Q: The target is a DUF3301 domain-containing protein from Oceanospirillales.

Target sequence: MYLDIQSLFFVTLMAFLFYHWWQSQKVKEIALRHTRRHCKELELQLLDDNINLRGFWLRRDDKGQLRIWRSYNFEFSSTGEERYSGRVVTLGRKVTDLHLDPHRLQ

Starting minibinder: PPEEEEKEENREYKEELRERFEEKRKKMIALTIIVSILEIAILYDYIKKYEPSSKIALLLIIFVAIAIILHILIVIYNTIEDEKYLAEIP

The two are predicted to dock like this:
Amino acid sequence: MYLDIQSLFFVTLMAFLFYHWWQSQKVKEIALRHTRRHCKELELQLLDDNINLRGFWLRRDDKGQLRIWRSYNFEFSSTGEERYSGRVVTLGRKVTDLHLDPHRLQ
Amino acid sequence: PPEEEEKEENREYKEELRERFEEKRKKMIALTIIVSILEIAILYDYIKKYEPSSKIALLLIIFVAIAIILHILIVIYNTIEDEKYLAEIP
């Protein structure tokens, strides 16, 4: 492996991408657990037991601090035969919004 | 009673989450140490091999120093945010 200036820049960039990825995994885990708990309370089934990152951005929280805003999509079922969509939004580590598309109750 | 069951469930969640955060934090610290050593090694090898001017060498040293400081600050920030989140669990 050549140790030159491109390697220095590449390693630094890769390190920051890894830090971002690690932080995103923590946030995803928190969001997934919150989504799973919410679906359980409403007697809905979270399909695939997973959420998918839709987008991210920088937003300010209640105290004006800059946080990474993340939006996740998930699918759930009320009767086991339909797939409905939902969205969970985080700001930093906190879930700020959880939306379920209109769905059949029971 | 439902209040006792909810409190116990939250305590179990909090403890499980703390263990996960600590495991990830240890891995981040190990990654930071490895990356910092690698950045220093690459900088040293480049300077010794190509013998750049003192101005260029100083800029590269400053870049590496800033990068290492940012790596450390990111780990500290994540640790603080993890502890804040754990403290807010009811």
């Amino acid at each position: 492996m050549y140790l030159d200036i491109q390697s220095l820049f590449f390693v630094t960039l890769m390190a920051f991408l890894f830090y971002h990825w690690w932080q995103s995994q923590k946030v995803k885990e928190i969001a997934l657990r919150h989504t799973r708990r919410h679906c359980k309370e409403l007697e809905l089934q979270l399909l695939d037991d997973n959420i998918n990152l839709r987008g991210f951005w920088l937003r300010r929280d209640d105290k004006g601090q800059l946080r990474i805003w993340r939006s996740y999509n998930f699918e759930f079922s009320s009767t086991g035969e339909e797939r409905y969509s939902g969205r969970v939004v985080t700001l930093g580590r906190k879930v700020t919004d959880l939306h379920l598309d209109p769905h059949r109750l029971q | 009673p439902p209040e006792e069951e909810e409190k116990e469930e939250n305590r179990e969640y909090k403890e499980e989450l703390r263990e996960r955060f600590e495991e990830k934090r240890k891995k981040m610290i190990a990654l930071t140490i490895i990356v910092s050593i690698l950045e220093i090694a690459i900088l040293y090898d480049y300077i010794k091999k190509y013998e750049p001017s003192s101005k260029i060498a100083l800029l590269l040293i400053i870049f590496v120093a800033i990068a290492i400081i940012l790596h450390i600050l990111i780990v500290i920030y994540n640790t603080i945010e993890d502890e804040k989140y754990l403290a807010e669990i009811p």

What is the site like?

A: It is mostly helical, running from a hydrophobic stretch around Leu8, Phe16 and Trp22 to a charged region around Lys26, Glu29 and Arg33, joined by Arg67, Arg93 and Lys94. Two binder helices lie against it. All structures and outcomes here are computed, not measured.

Q: In the binder, Tyr13 touches target Arg33, Leu31 touches Phe18 and Tyr19, and Phe63 touches Leu8. Do Y13F, L31F and F63Y make a stronger binder?

A: Yes, it is predicted stronger and becomes the reference, the design later mutations build on. Phe31 adds target Ala15 and Trp22, Phe13 adds His34, and Tyr63 hydrogen-bonds to Thr12. Fuller packing probably helps, though no mutation is isolated.

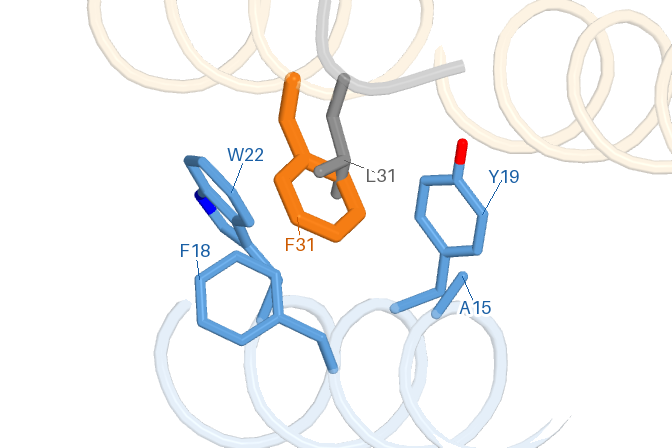
L31F beside target Ala15, Phe18, Tyr19 and Trp22, with the old side chain gray, the new orange and target residues blue. The close-ups each come from a single predicted structure, whose polar contacts are dashed; the text follows the consensus of the predictions, so the two can differ.

Q: Glu39 touches target Leu8 and hydrogen-bonds to Thr12. Verdict on E39H?

A: Predicted neutral, so the reference stays. Histidine preserves that hydrogen bond, which may explain the tie.

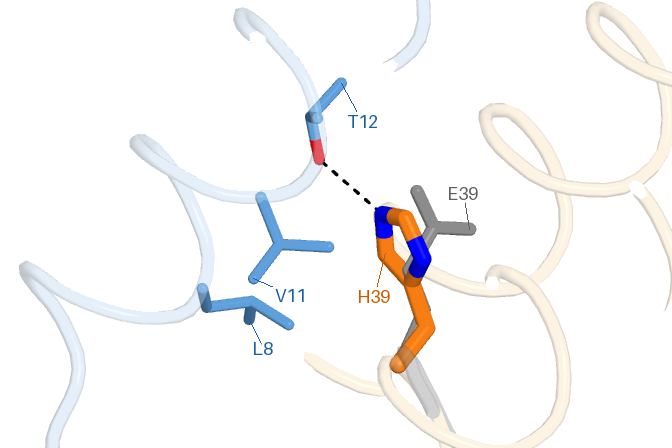
E39H with target Leu8, Val11 and Thr12.

Q: Glu16 and Glu81 pair with target Arg33 and Arg67, while Phe21 touches Lys26 and Ile30. Is E16Q, F21E, E81Q better, worse or tied?

A: Worse, by prediction. Those salt bridges vanish, and Glu21 pairs with target Lys26 but sits near Glu29, which likely repels it.

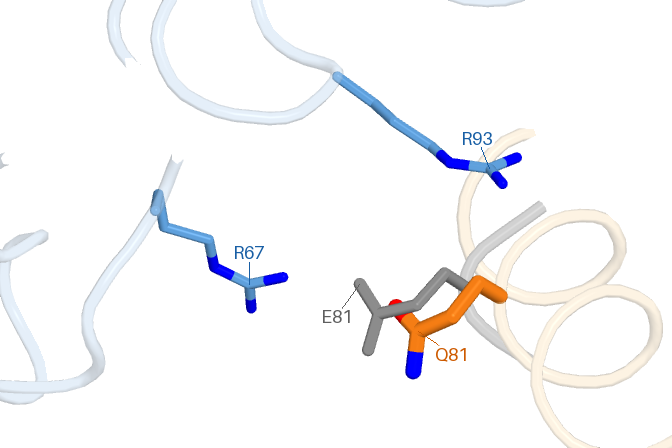
E81Q with target Arg67 and Arg93.

Q: Lys27 touches target Trp22, Leu70 touches Phe16, and Glu88 has no steady partner. Would K27Q, L70A and E88W help or hurt?

A: They are predicted to help, making this the reference. Gln27 hydrogen-bonds to target Trp22 and Trp88 lies against Lys94; either could contribute.

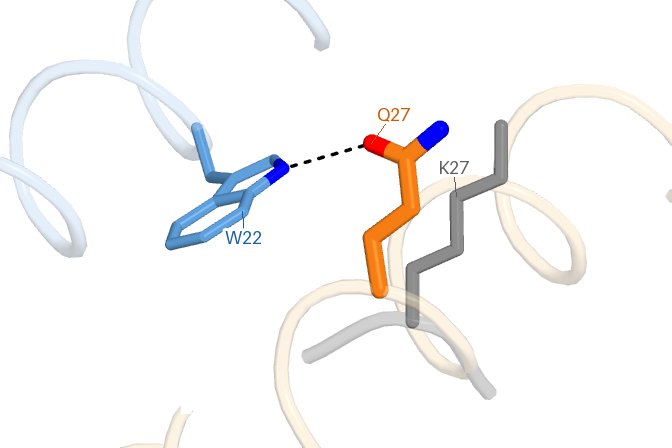
K27Q with target Trp22.

Q: Phe13 meets target Arg33 and His34; Tyr63 meets Leu8, Phe9 and Thr12; Tyr85 meets Ile30, Arg93 and Lys94. Is F13H, Y63Q, Y85R stronger?

A: No, weaker in the model. His13 and Gln63 only graze the target, and Arg85 bonds to target Arg93's backbone but leaves Ile30. Lost ring packing is a plausible cause.

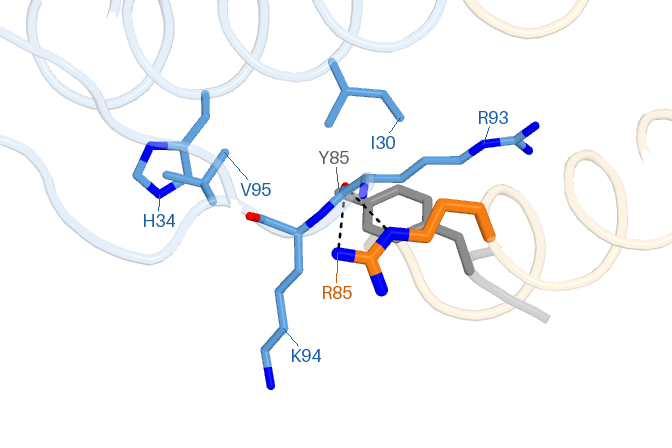
Y85R with target Ile30, His34, Arg93 and Lys94.

Q: Glu39 bonds to target Thr12, while His71 and Ile74 both touch Phe16 and Tyr19. Verdict on E39M, H71S and I74Y?

A: Predicted detrimental. Met39 loses the hydrogen bond, and Ser71 and Tyr74 lose target Phe16, probably loosening the hydrophobic interface.

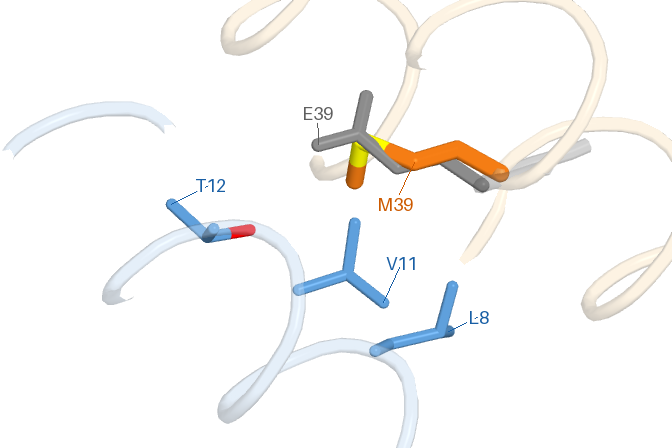
E39M with target Leu8, Val11 and Thr12.

Q: Asn78 hydrogen-bonds to target Gln23 and Arg93. How does N78D rank: better, worse or tied?

A: A computed tie, leaving the reference unchanged. Asp78 forms salt bridges with target Lys26 and Arg93 but gives up Gln23, apparently an even trade.

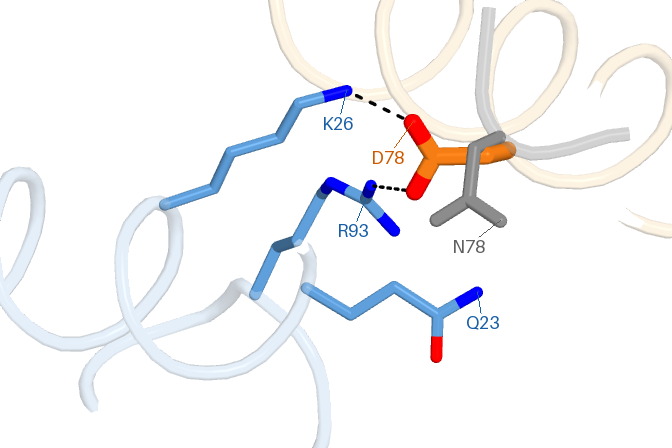
N78D with target Gln23, Lys26 and Arg93.

Q: Gln27 hydrogen-bonds to target Trp22. Would Q27Y help or hurt?

A: Hurt, the prediction says. Tyr27 touches Trp22 without that bond, and binder Phe31 loses Trp22, suggesting the bulky ring disturbs its neighbor.

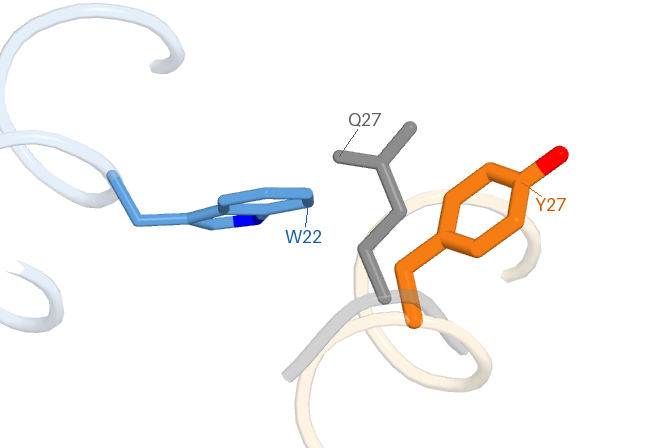
Q27Y with target Trp22.

Q: Met28 rests against target Tyr19 and Trp22, Phe13 against Arg33 and His34, and Tyr85 against Ile30, Arg93 and Lys94. Is F13L, M28Y, Y85V stronger?

A: No, it is predicted far weaker. Tyr28 trades target Tyr19 for a bond to Gln23's backbone, Leu13 keeps only His34, and Val85 only Arg93. The packing losses probably add up.

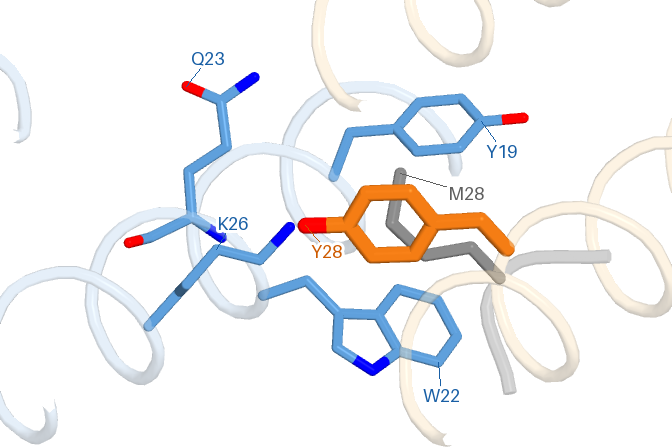
M28Y with target Tyr19, Trp22, Gln23 and Lys26.

Q: Gln27 bonds to target Trp22, Asn78 to Gln23 and Arg93, and Asp82 pairs with Lys26 and Arg93. Verdict on Q27N, N78E and D82W?

A: Severely detrimental, as computed. The binder cannot be placed reliably, so there are no contacts to explain why. Replacing a paired charge with bulky tryptophan is one suspect.

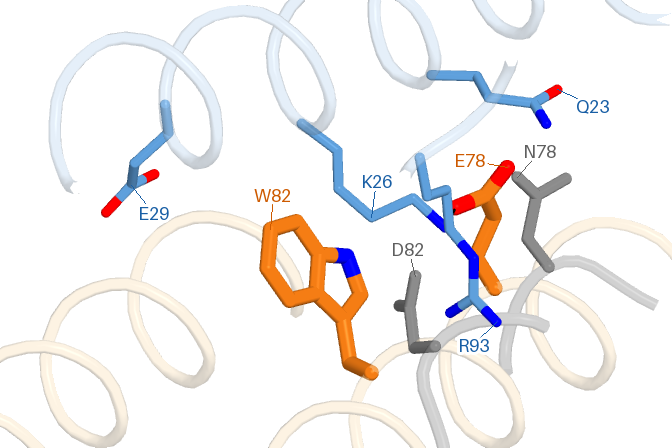
N78E and D82W with target Gln23, Lys26, Glu29 and Arg93.

Q: Lys24 lines target Trp22, Gln25 and Lys26; Phe31 nestles among Ala15, Phe18, Tyr19 and Trp22; His71 meets Phe16 and Tyr19. Is K24Q, F31I, H71K better, worse or tied?

A: Modelled as worse. Gln24 bonds to target Lys26 and Lys71 keeps histidine's partners, but Ile31 loses Ala15 and Tyr19. This aromatic patch may prefer flat rings.

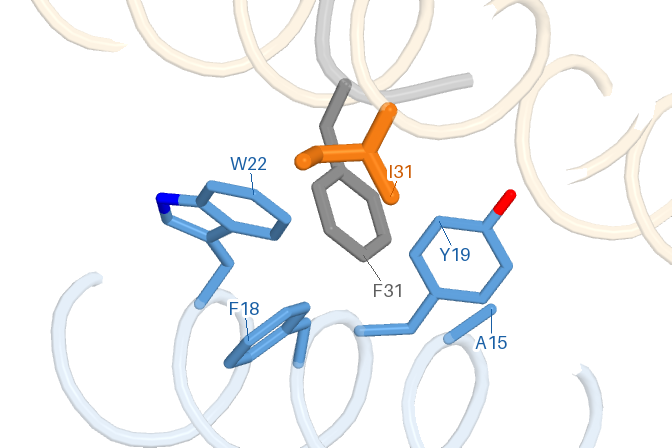
F31I with target Ala15, Phe18, Tyr19 and Trp22.

Q: With His71 against target Phe16 and Tyr19, would H71V alone help or hurt?

A: It is expected to hurt. Valine keeps those partners, but binder Glu39 loses target Leu8 and binder Tyr63 stops packing against Thr12. The smaller side chain may shift how the helices sit.

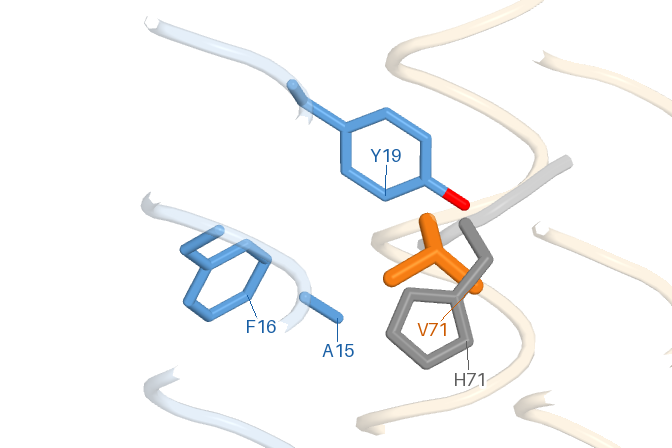
H71V with target Ala15, Phe16 and Tyr19.

Q: Asn10 bonds to target Arg37, Arg20 pairs with Glu29, and Phe21 touches Lys26 and Ile30. Is N10E, R20H, F21Y stronger?

A: No, much weaker by prediction. Glu10 finds no steady partner, His20 loses the salt bridge, and Tyr21 leaves target Ile30. Together these likely loosen the first helix.

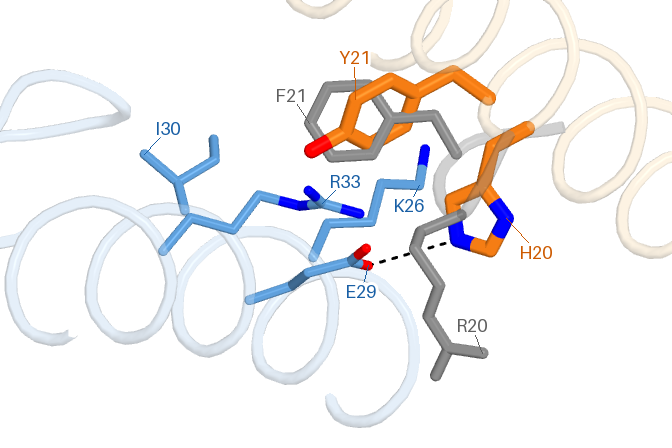
F21Y and R20H with target Lys26, Glu29, Ile30 and Arg33.

Q: Gln27 bonds to target Trp22, Asn78 to Gln23 and Arg93, and Tyr85 spans Ile30, Arg93 and Lys94. Verdict on Q27K, N78D and Y85A?

A: Neutral in the model, so the reference stands. Lys27 loses the hydrogen bond and Ala85 hardly reaches target Arg93, while Asp78 pairs with Lys26 and Arg93. Since N78D alone ties, the contacts do not readily explain why these losses are tolerated.

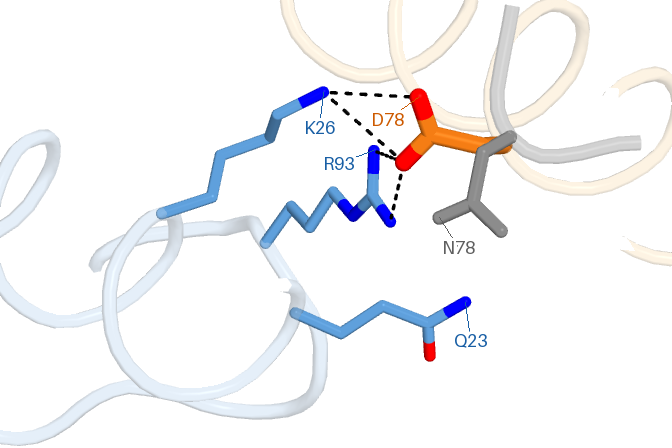
N78D with target Gln23, Lys26 and Arg93.

Q: Ile74 touches target Phe16 and Tyr19, and Asn78 and Tyr85 have the same partners as before. Is I74A, N78H, Y85L better, worse or tied?

A: Predicted far worse. His78 still bonds to target Arg93, but Ala74 loses Phe16 and Leu85 keeps only Ile30. Uncovering Phe16 may be part of the cost.

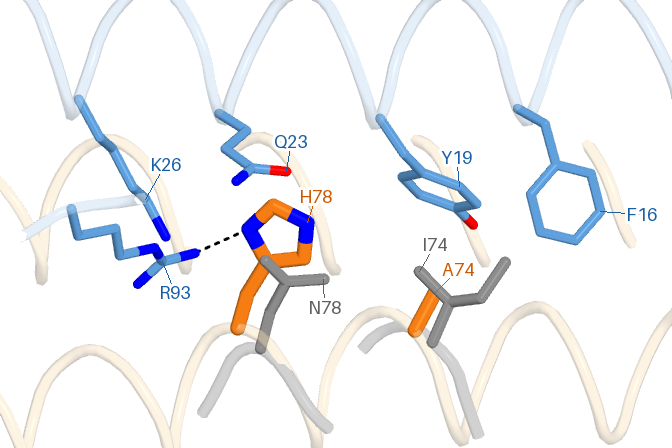
N78H and I74A with target Phe16, Tyr19, Gln23, Lys26 and Arg93.

Q: Lys24 lies along target Trp22, Gln25 and Lys26. Would K24F help or hurt?

A: Help, as computed, and this becomes the reference. Phe24 has the same partners, so no new contact explains it. A ring may pack better there, and it removes a positive charge beside target Lys26.

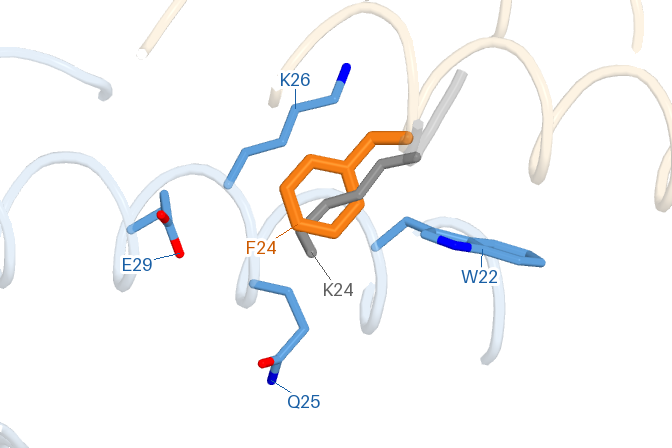
K24F with target Trp22, Gln25, Lys26 and Glu29.

Q: Arg20 pairs with target Glu29, Gln27 bonds to Trp22, and Trp88 touches Lys94. Is R20Y, Q27F, W88R stronger?

A: No, predicted weaker. The new rings touch the target but lose the salt bridge and hydrogen bond, and Arg88 approaches target Lys63, probably meeting repulsion.

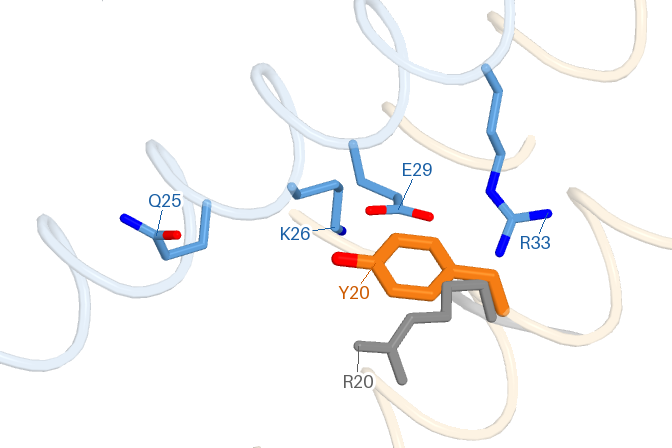
R20Y with target Gln25, Lys26, Glu29 and Arg33.

Q: Phe13 meets target Arg33, His34 and Arg37; Phe24 meets Trp22, Gln25 and Lys26; Glu81 pairs with Arg67. Verdict on F13Y, F24D and E81D?

A: Detrimental, by prediction. Tyr13 loses target His34, while Asp81 keeps Arg67. Asp24 bonds to target Trp22 and pairs with Lys26, which may not repay the lost ring packing.

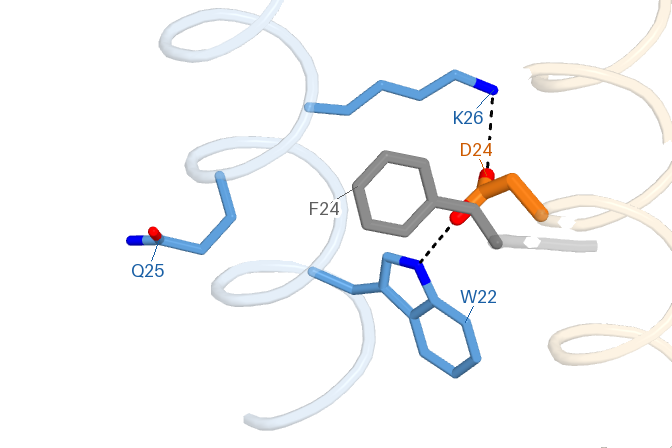
F24D with target Trp22, Gln25 and Lys26.

Q: Which design is best overall?

A: The one carrying Y13F, K24F, K27Q, L31F, F63Y, L70A and E88W, predicted to bind far better than the start.

Its sequence: PPEEEEKEENREFKEELRERFEEFRKQMIAFTIIVSILEIAILYDYIKKYEPSSKIALLLIIYVAIAIIAHILIVIYNTIEDEKYLAWIP

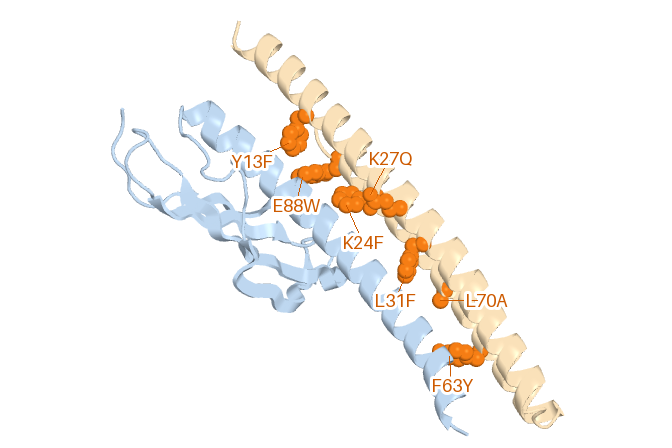
The final complex, with the target pale blue, the binder pale orange and mutated side chains as orange spheres.

Q: What does this target want from a binder?

A: The predictions favor close packing around target Phe16, Tyr19 and Trp22, supplied by binder Phe24, Met28, Phe31, His71 and Ile74. Hydrogen bonds accompany it, from Gln27 to target Trp22, and from Tyr63 and either Glu39 or His39 to target Thr12.

In the charged region they favor complementary charges: binder Arg20 for target Glu29, Glu16 for Arg33, Glu81 for Arg67, and Asp82 for Lys26 and Arg93. Binder position 78 accepts asparagine or aspartate, and phenylalanines at 13 and 21 add packing.

They disfavor aromatic rings at binder position 27, small side chains at 71, and designs that break salt bridges or bring like charges together. Single mutations support the advice at 24, 27, 39, 71 and 78; the rest comes from grouped mutations and is less certain.